Student: Which surface of the target, a Pseudomonadota antibiotic biosynthesis monooxygenase, does the binder cover?

Tutor: Mainly a lysine-rich strand, along with neighboring strands, loops and helices. All structures and binding effects here are computed estimates that no experiment has checked.

Student: The target sequence is MYAVTVLFDIRPEYESNFEARVVRQAAESLDLEPGCRVFDVCRDEDQRNRFFLYEIYDDDDAFRAHLESNHFQAFDDDIRAWVLKKKVWTYRRLRPLG

The starting antibody Fv is VH: QVQLVQSGAEVKKPGASVKVSCKASGYDVRNANFHWVRQAPGQGLEWMGETLPVYISATYNEKFKGKATMTRDTSTSTAYMELSSLRSEDTAVYYCTIEKQRQDYLQYWGQGTLVTVSS VL: DIVMTQTPLSLSVTPGQPASISCRSSQSLLSSDGNYELEWYLQKPGQSPKLLIYKASNRSSGVPDRFSGSGSGTGFTLKISRVEAEDVGVYYCFQSVQYPYTFGGGTKLEIK

The two are predicted to dock like this:
């Protein structure tokens, strides 16, 4: 399994807009992408404008399909003006089953 | 030892395009951010954009959106920046630089690539 | 965009004397991590920029201890306790707290 983590710092005036939009994106990825297994959206309780995404894909090709999808590109376009900073990390998930 | 080696100087006519390469060695670039910085003759430094870790599209300074296309090939540890529809004001030295994921600042710089646009 | 304003634009210093360069930002450079995302670079004549100070006050590896950085919020200072001939070049401050990342206009250091 292929793990992706994302940190977003969002303009404070758009925190609620971003929360609603990224939760919708998470649902779209899980519904429309056979290779998307997990898409967790977390919001920092102290730094309310900071969001953490934890995403699991079958492999790196499944993540590429996510990035190329129309629904992701629409999300990326919608949020672009709201983002102060974005950071992305990728990992090999060592323990897929517990 | 991290090193960034850029492709050589280019002379182009207006309307052409150019693709500058930046090969990294001594660091696993899968989790690195590659940044591009421009310096016009006699001018200061200007951040153009960054590519986030492998498989992610670039984030551009709006000034260069549509002008620059930033990509990378992790199998060869090489970042690329293509400049399209070149004009004389695109004449500059173009630097690649790496932000290591855990350090969060631009530490390693290429030697720069001079792109000259003249008729 | 965060505007980074450096002062002075140039300075000429007798070897062995101190130098001080200021950088002011149009808004706070405090990141959500609690760090100031402010770097100082030196570009020596004919060379690529080199990192001197990261996160406002941390000296990069191999940088002499005569270089120090300080500041918080919107105001930052680079100090050189004793200027040497190899310190000649243009100094830039840089912020990476939010897109687009921006440099200051530069401060040229010369030897008298």

How are residues labelled?

Tutor: H: and L: mark the binder's heavy and light chains; target residues have no prefix. Numbering runs sequentially along each chain.

Student: What does H:N31Q + H:Y55V + L:Y99Q do?

Tutor: Predicted affinity falls sharply, so the start stays. H:Tyr55 originally lies against Phe63, Arg64 and Leu67, while L:Tyr99 hydrogen-bonds to the Leu84 and Lys86 backbone. Losing these rings may matter, but the variant cannot be placed reliably, and no swap is isolated.

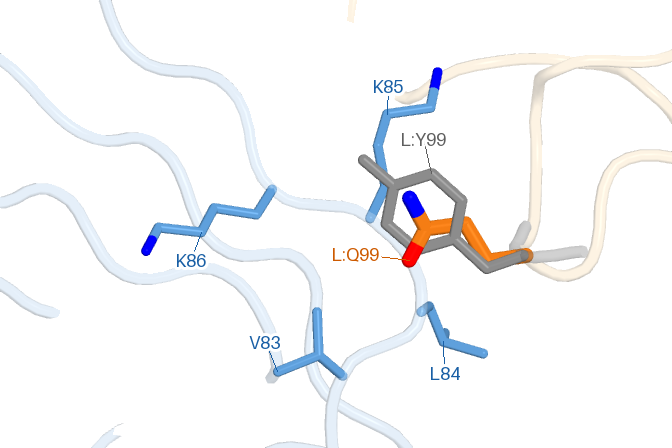
L:Y99Q beside Val83, Leu84, Lys85 and Lys86, with the old side chain gray, the new one orange and target residues blue. These views use one predicted model apiece and draw its polar contacts as dashes; the text goes by what most predictions agree on, which may be fewer bonds.

Student: And H:L52Q + L:S96N + L:Y101F?

Tutor: This is expected to be a stronger binder and becomes the best design so far. Where H:Leu52 merely rests against Lys86, glutamine hydrogen-bonds to the Lys86 and Val88 backbone, plausibly because an amide suits an exposed strand edge. L:Asn96 keeps the backbone bond to Lys85, and L:Phe101 fits closer against that lysine. The credit is shared.

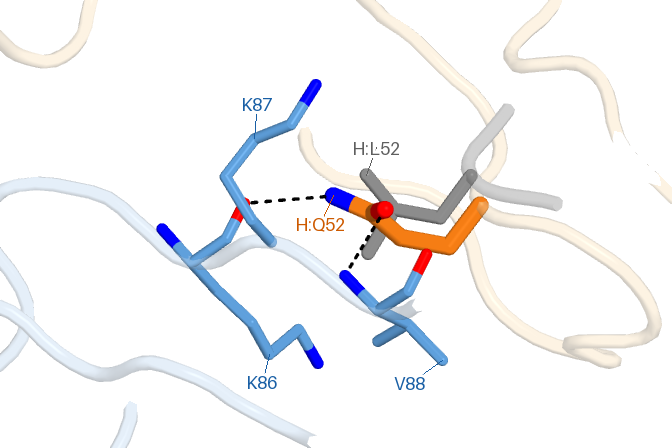
H:L52Q with Lys86, Lys87 and Val88.

Student: What about H:R102I?

Tutor: It is predicted to be tolerated, without gain, and is not kept. Isoleucine still touches Trp89 but lacks arginine's hydrogen bond to Tyr91, which suggests that bond is dispensable.

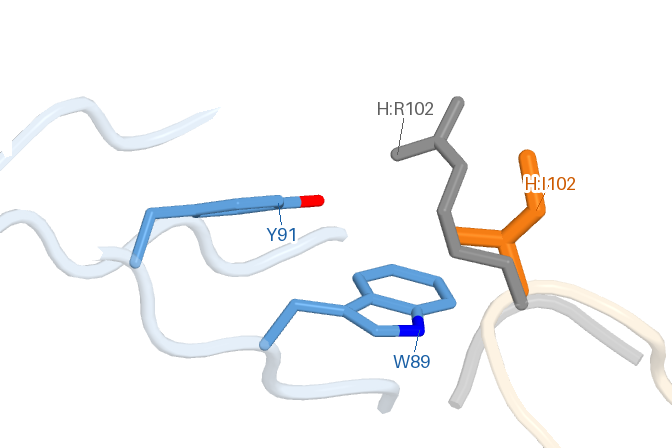
H:R102I with Trp89 and Tyr91.

Student: How does H:Y55H + H:I56L + H:E99D + H:D104N fare?

Tutor: It is expected to reduce affinity and is dropped. Histidine reaches Arg64 but gives up tyrosine's contacts with Phe63, Leu67, Phe72 and Val88, only partly recovered by H:Leu56. H:Asp99 keeps its salt bridge to Lys87, whereas H:Asn104 offers only hydrogen bonds. Reduced nonpolar cover is a possible cause.

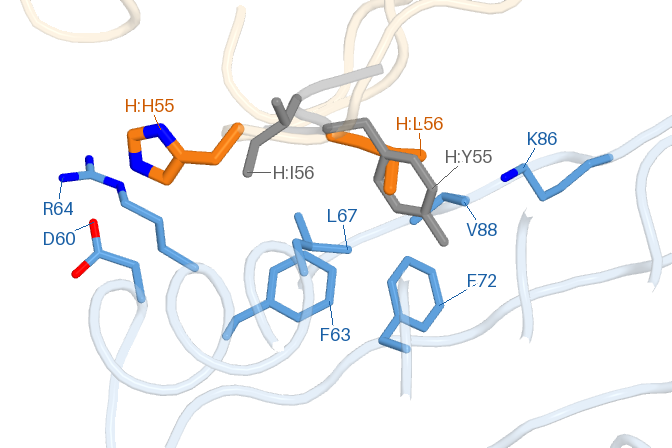
H:Y55H + H:I56L with Asp60, Phe63, Arg64, Leu67, Phe72, Lys86 and Val88.

Student: And L:N96K?

Tutor: Predicted affinity decreases, so asparagine stays. The backbone bond to Lys85 survives, but the swap puts a positive charge beside that lysine, probably causing repulsion. H:Tyr55 also shifts off Phe63, Leu67 and Val88.

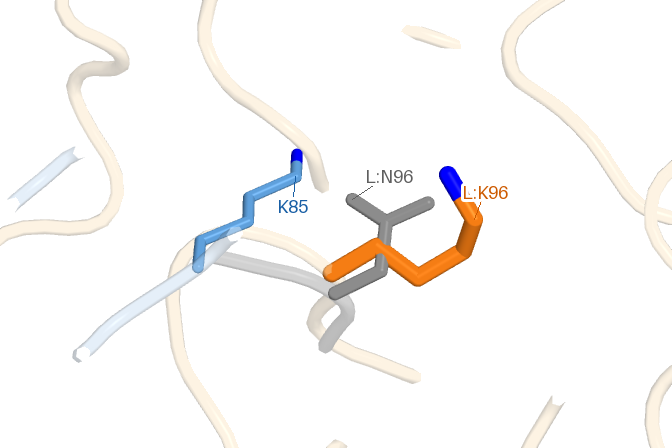
L:N96K with Lys85.

Student: What happens with L:S32L?

Tutor: It is predicted to be advantageous and is carried forward. This CDR-L1 serine hydrogen-bonds to Asp9 and Arg50. Leucine instead nestles against both and against Gln47, to which it adds a backbone hydrogen bond. A closer fit apparently outweighs the lost bonds, even among polar neighbors.

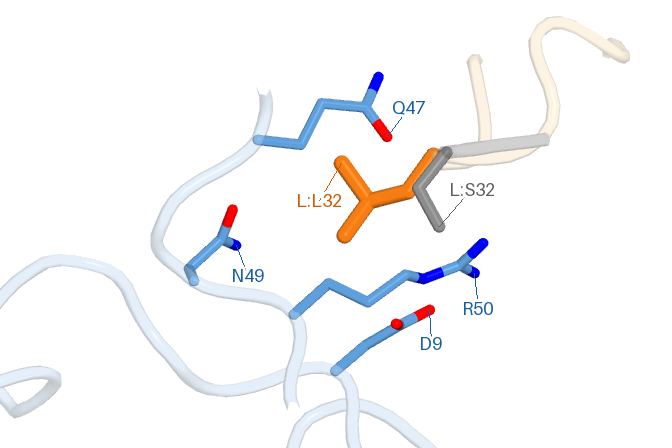
L:S32L with Asp9, Gln47, Asn49 and Arg50.

Student: How about L:Q98K?

Tutor: This is expected to be a much weaker binder, and glutamine stays. Both side chains touch Leu84, so the contacts do not explain the drop. Added positive charge near a basic surface is one possibility.

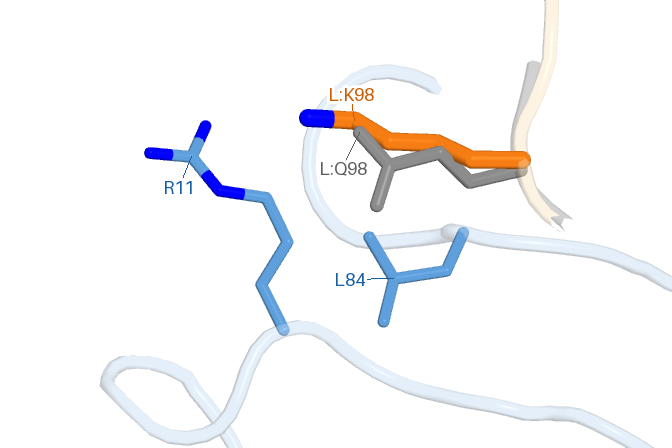
L:Q98K with Arg11 and Leu84.

Student: And L:Y99F?

Tutor: It is predicted to be severely damaging and is set aside. Phenylalanine keeps the backbone pairing with Leu84 but has no hydroxyl to bond to the Lys86 backbone. Its Val83 contact also goes, as does that of L:Phe101 with Lys85. The hydroxyl may anchor CDR-L3.

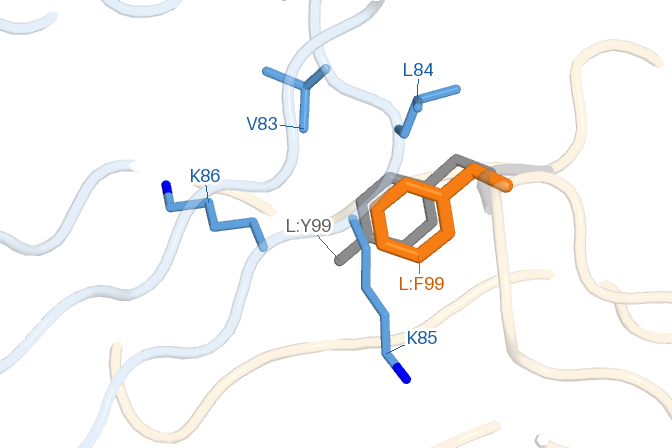
L:Y99F with Val83, Leu84, Lys85 and Lys86.

Student: What does H:E50G + H:I56R + H:R102G + L:V97Y give?

Tutor: Predicted affinity drops steeply, and none is kept. No dependable bound arrangement emerges, so explanations are tentative. Arginine replaces an isoleucine lying against nonpolar Phe63, Leu67 and Val88, and glycine removes the H:Arg102 side chain that touches Trp89. The other positions only graze the target beforehand.

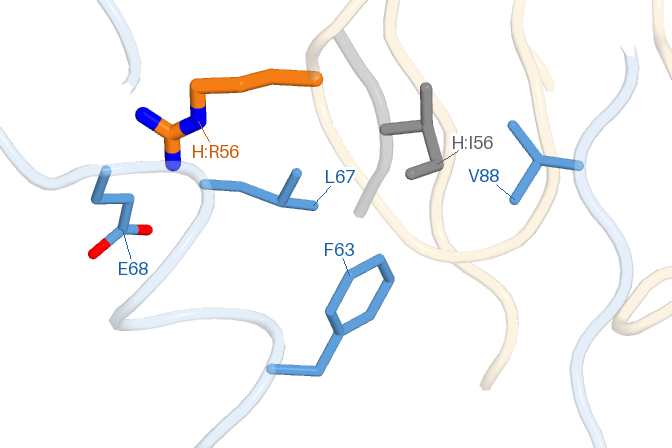
H:I56R, laid onto the earlier design's pose, with Phe63, Leu67, Glu68 and Val88.

Student: And H:I56Y + H:S57P + L:N35D + L:E37L?

Tutor: The set is expected to enhance affinity and becomes the best design so far. H:Tyr56 keeps Leu67 and Val88, leaves Phe63, and reaches Phe72 and Lys86. Proline also settles against Phe72, where serine only brushes Asp76, and H:Asn31 gains a bond to the Thr90 backbone. L:Asp35 has no lasting contact, and L:Leu37 just grazes Lys85. Fuller nonpolar packing by CDR-H2 may explain the gain, though no swap is isolated.

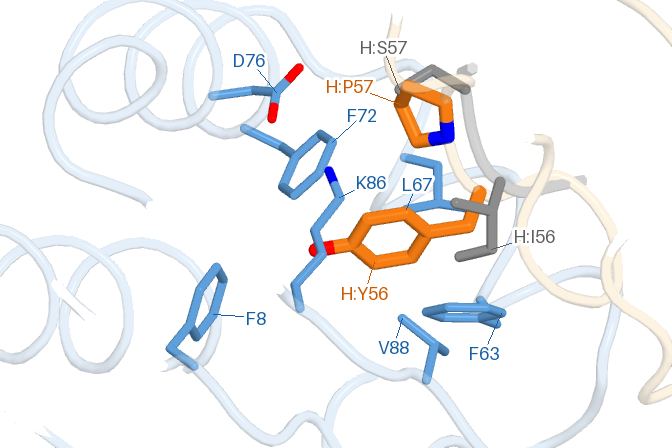
H:I56Y + H:S57P with Phe8, Phe63, Leu67, Phe72, Asp76, Lys86 and Val88.

Student: What about H:T59D + H:D104S + L:L37A?

Tutor: Predicted affinity is essentially unchanged, so these are not adopted. H:Asp59 gains a salt bridge to Lys86, and H:Glu50 one to Lys87, while H:Ser104 turns the bridges to Lys85 and Lys87 into hydrogen bonds. Alanine loses a marginal contact. Gains and losses may cancel.

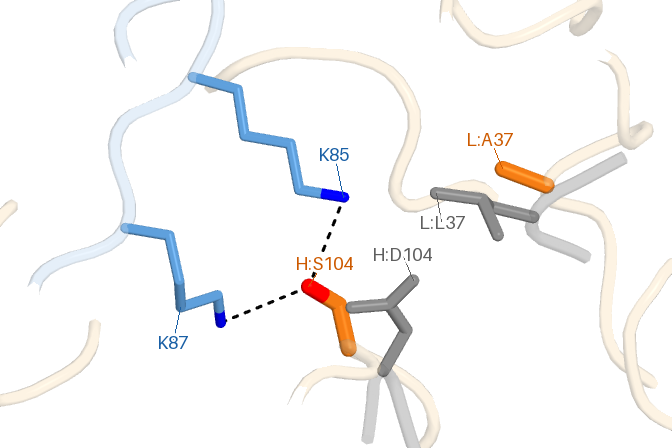
H:D104S + L:L37A with Lys85 and Lys87.

Student: What does L:Y99F do in this background?

Tutor: It is expected to reduce affinity, so tyrosine remains. This time the ring keeps all its packing and only the bond to the Lys86 backbone disappears, which points more directly to the hydroxyl.

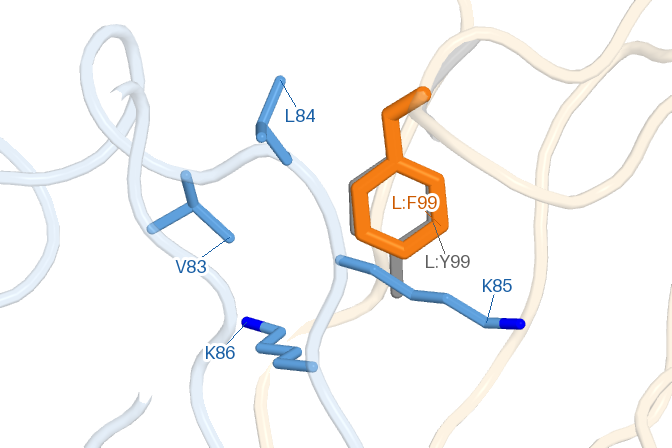
L:Y99F with Val83, Leu84, Lys85 and Lys86.

Student: And H:T59D + L:L32I + L:D33Q?

Tutor: The result is expected to be a weaker binder and is discarded. H:Asp59 again pairs with Lys86, but isoleucine loses leucine's Asp9 contact and backbone bond to Gln47, and neutral glutamine gives up the salt bridge to Arg50. Those CDR-L1 losses are the likelier cause.

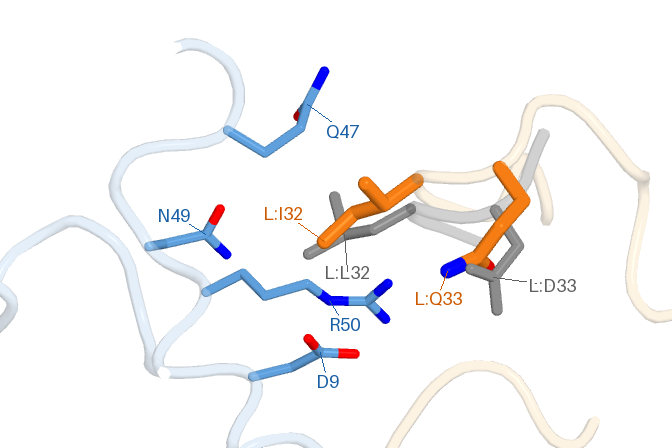
L:L32I + L:D33Q with Asp9, Gln47, Asn49 and Arg50.

Student: How does H:N31Q do alone?

Tutor: It is predicted to be tolerated but no better, so asparagine stays. The longer amide still hydrogen-bonds to Thr90, though not to its backbone. This suggests the other swaps drive the loss in the first step, although the background differs.

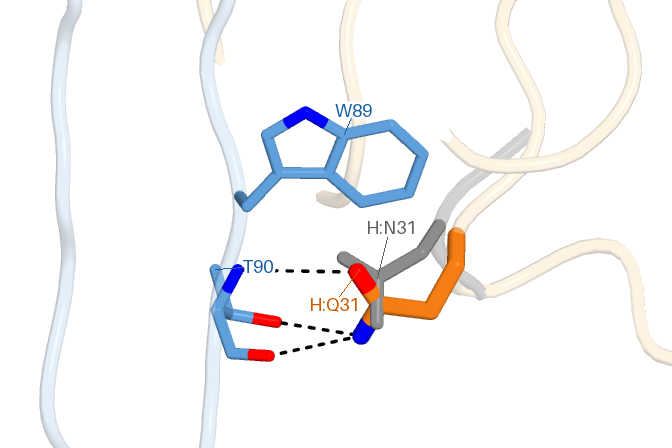
H:N31Q with Trp89 and Thr90.

Student: And H:P57M?

Tutor: Predicted affinity decreases, and proline is retained. Methionine touches Leu67 as well as Phe72, but H:Tyr56 loses Phe72, H:Pro53 loses Val88, and H:Asn31 loses its bond to the Thr90 backbone. Proline's rigidity may hold the loop in a useful shape.

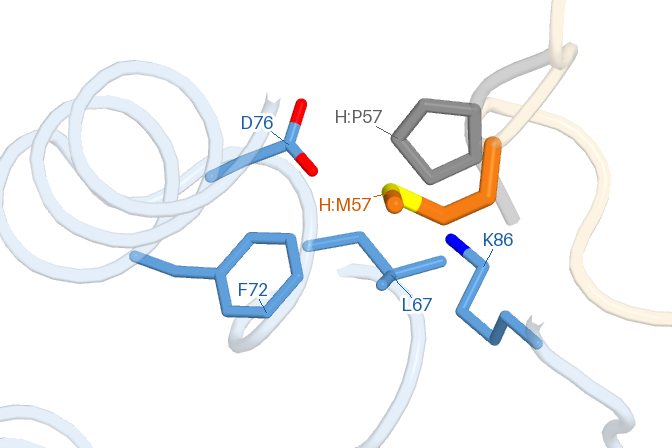
H:P57M with Leu67, Phe72, Asp76 and Lys86.

Student: What comes of H:V54K + H:T59I + L:N96F + L:Y99R?

Tutor: The combination is predicted to be highly damaging and is dropped. The model finds no trustworthy placement. The swaps replace a valine touching Thr90, remove the L:Tyr99 ring and hydroxyl, and add positive charge near the lysine-rich strand, but their effects cannot be separated.

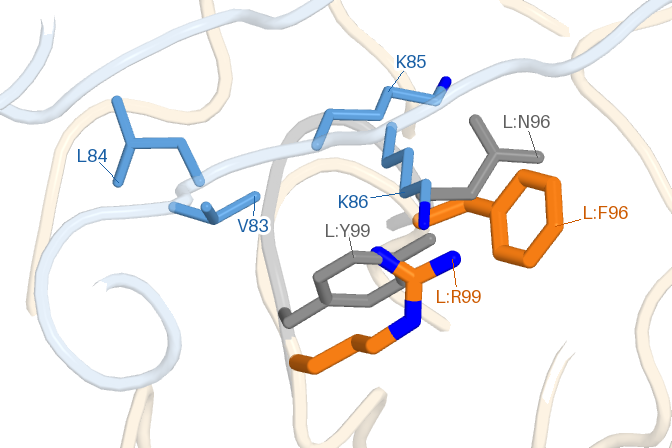
L:Y99R + L:N96F with Val83, Leu84, Lys85 and Lys86.

Student: Which design is best overall?

Tutor: The one carrying H:L52Q + H:I56Y + H:S57P + L:S32L + L:N35D + L:E37L + L:S96N + L:Y101F. It is expected to be a far stronger binder than the start, and its interface is modelled with confidence.

Its sequence is VH: QVQLVQSGAEVKKPGASVKVSCKASGYDVRNANFHWVRQAPGQGLEWMGETQPVYYPATYNEKFKGKATMTRDTSTSTAYMELSSLRSEDTAVYYCTIEKQRQDYLQYWGQGTLVTVSS VL: DIVMTQTPLSLSVTPGQPASISCRSSQSLLSLDGDYLLEWYLQKPGQSPKLLIYKASNRSSGVPDRFSGSGSGTGFTLKISRVEAEDVGVYYCFQNVQYPFTFGGGTKLEIK

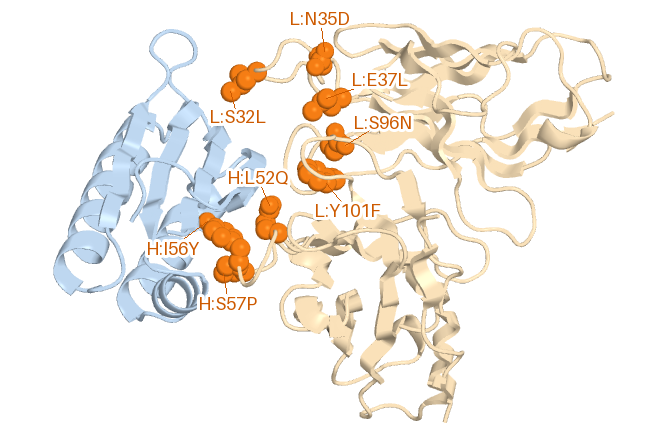
The whole final complex, with the target pale blue, the binder pale orange and side chains that differ from the start as orange spheres.

Student: So what does this target want from a binder?

Tutor: The predictions favor hydrogen bonds to the strand backbone from Leu84 to Val88, through L:Tyr99 with its hydroxyl and, probably, H:Gln52. They favor aromatic rings at H:55 and H:56 and proline at H:57, covering the patch around Arg64, Leu67 and Phe72. L:Leu32 suits the Asp9, Gln47 and Arg50 corner, with acidic L:Asp33 beside it. An acid at H:104 complements Lys85 and Lys87, though serine there is tolerated alongside other swaps. H:31 and H:102 allow some variation.

They disfavor lysine at L:96 or L:98, phenylalanine at L:99 and methionine at H:57. An extra contact is not enough by itself, particularly when neighboring residues lose theirs.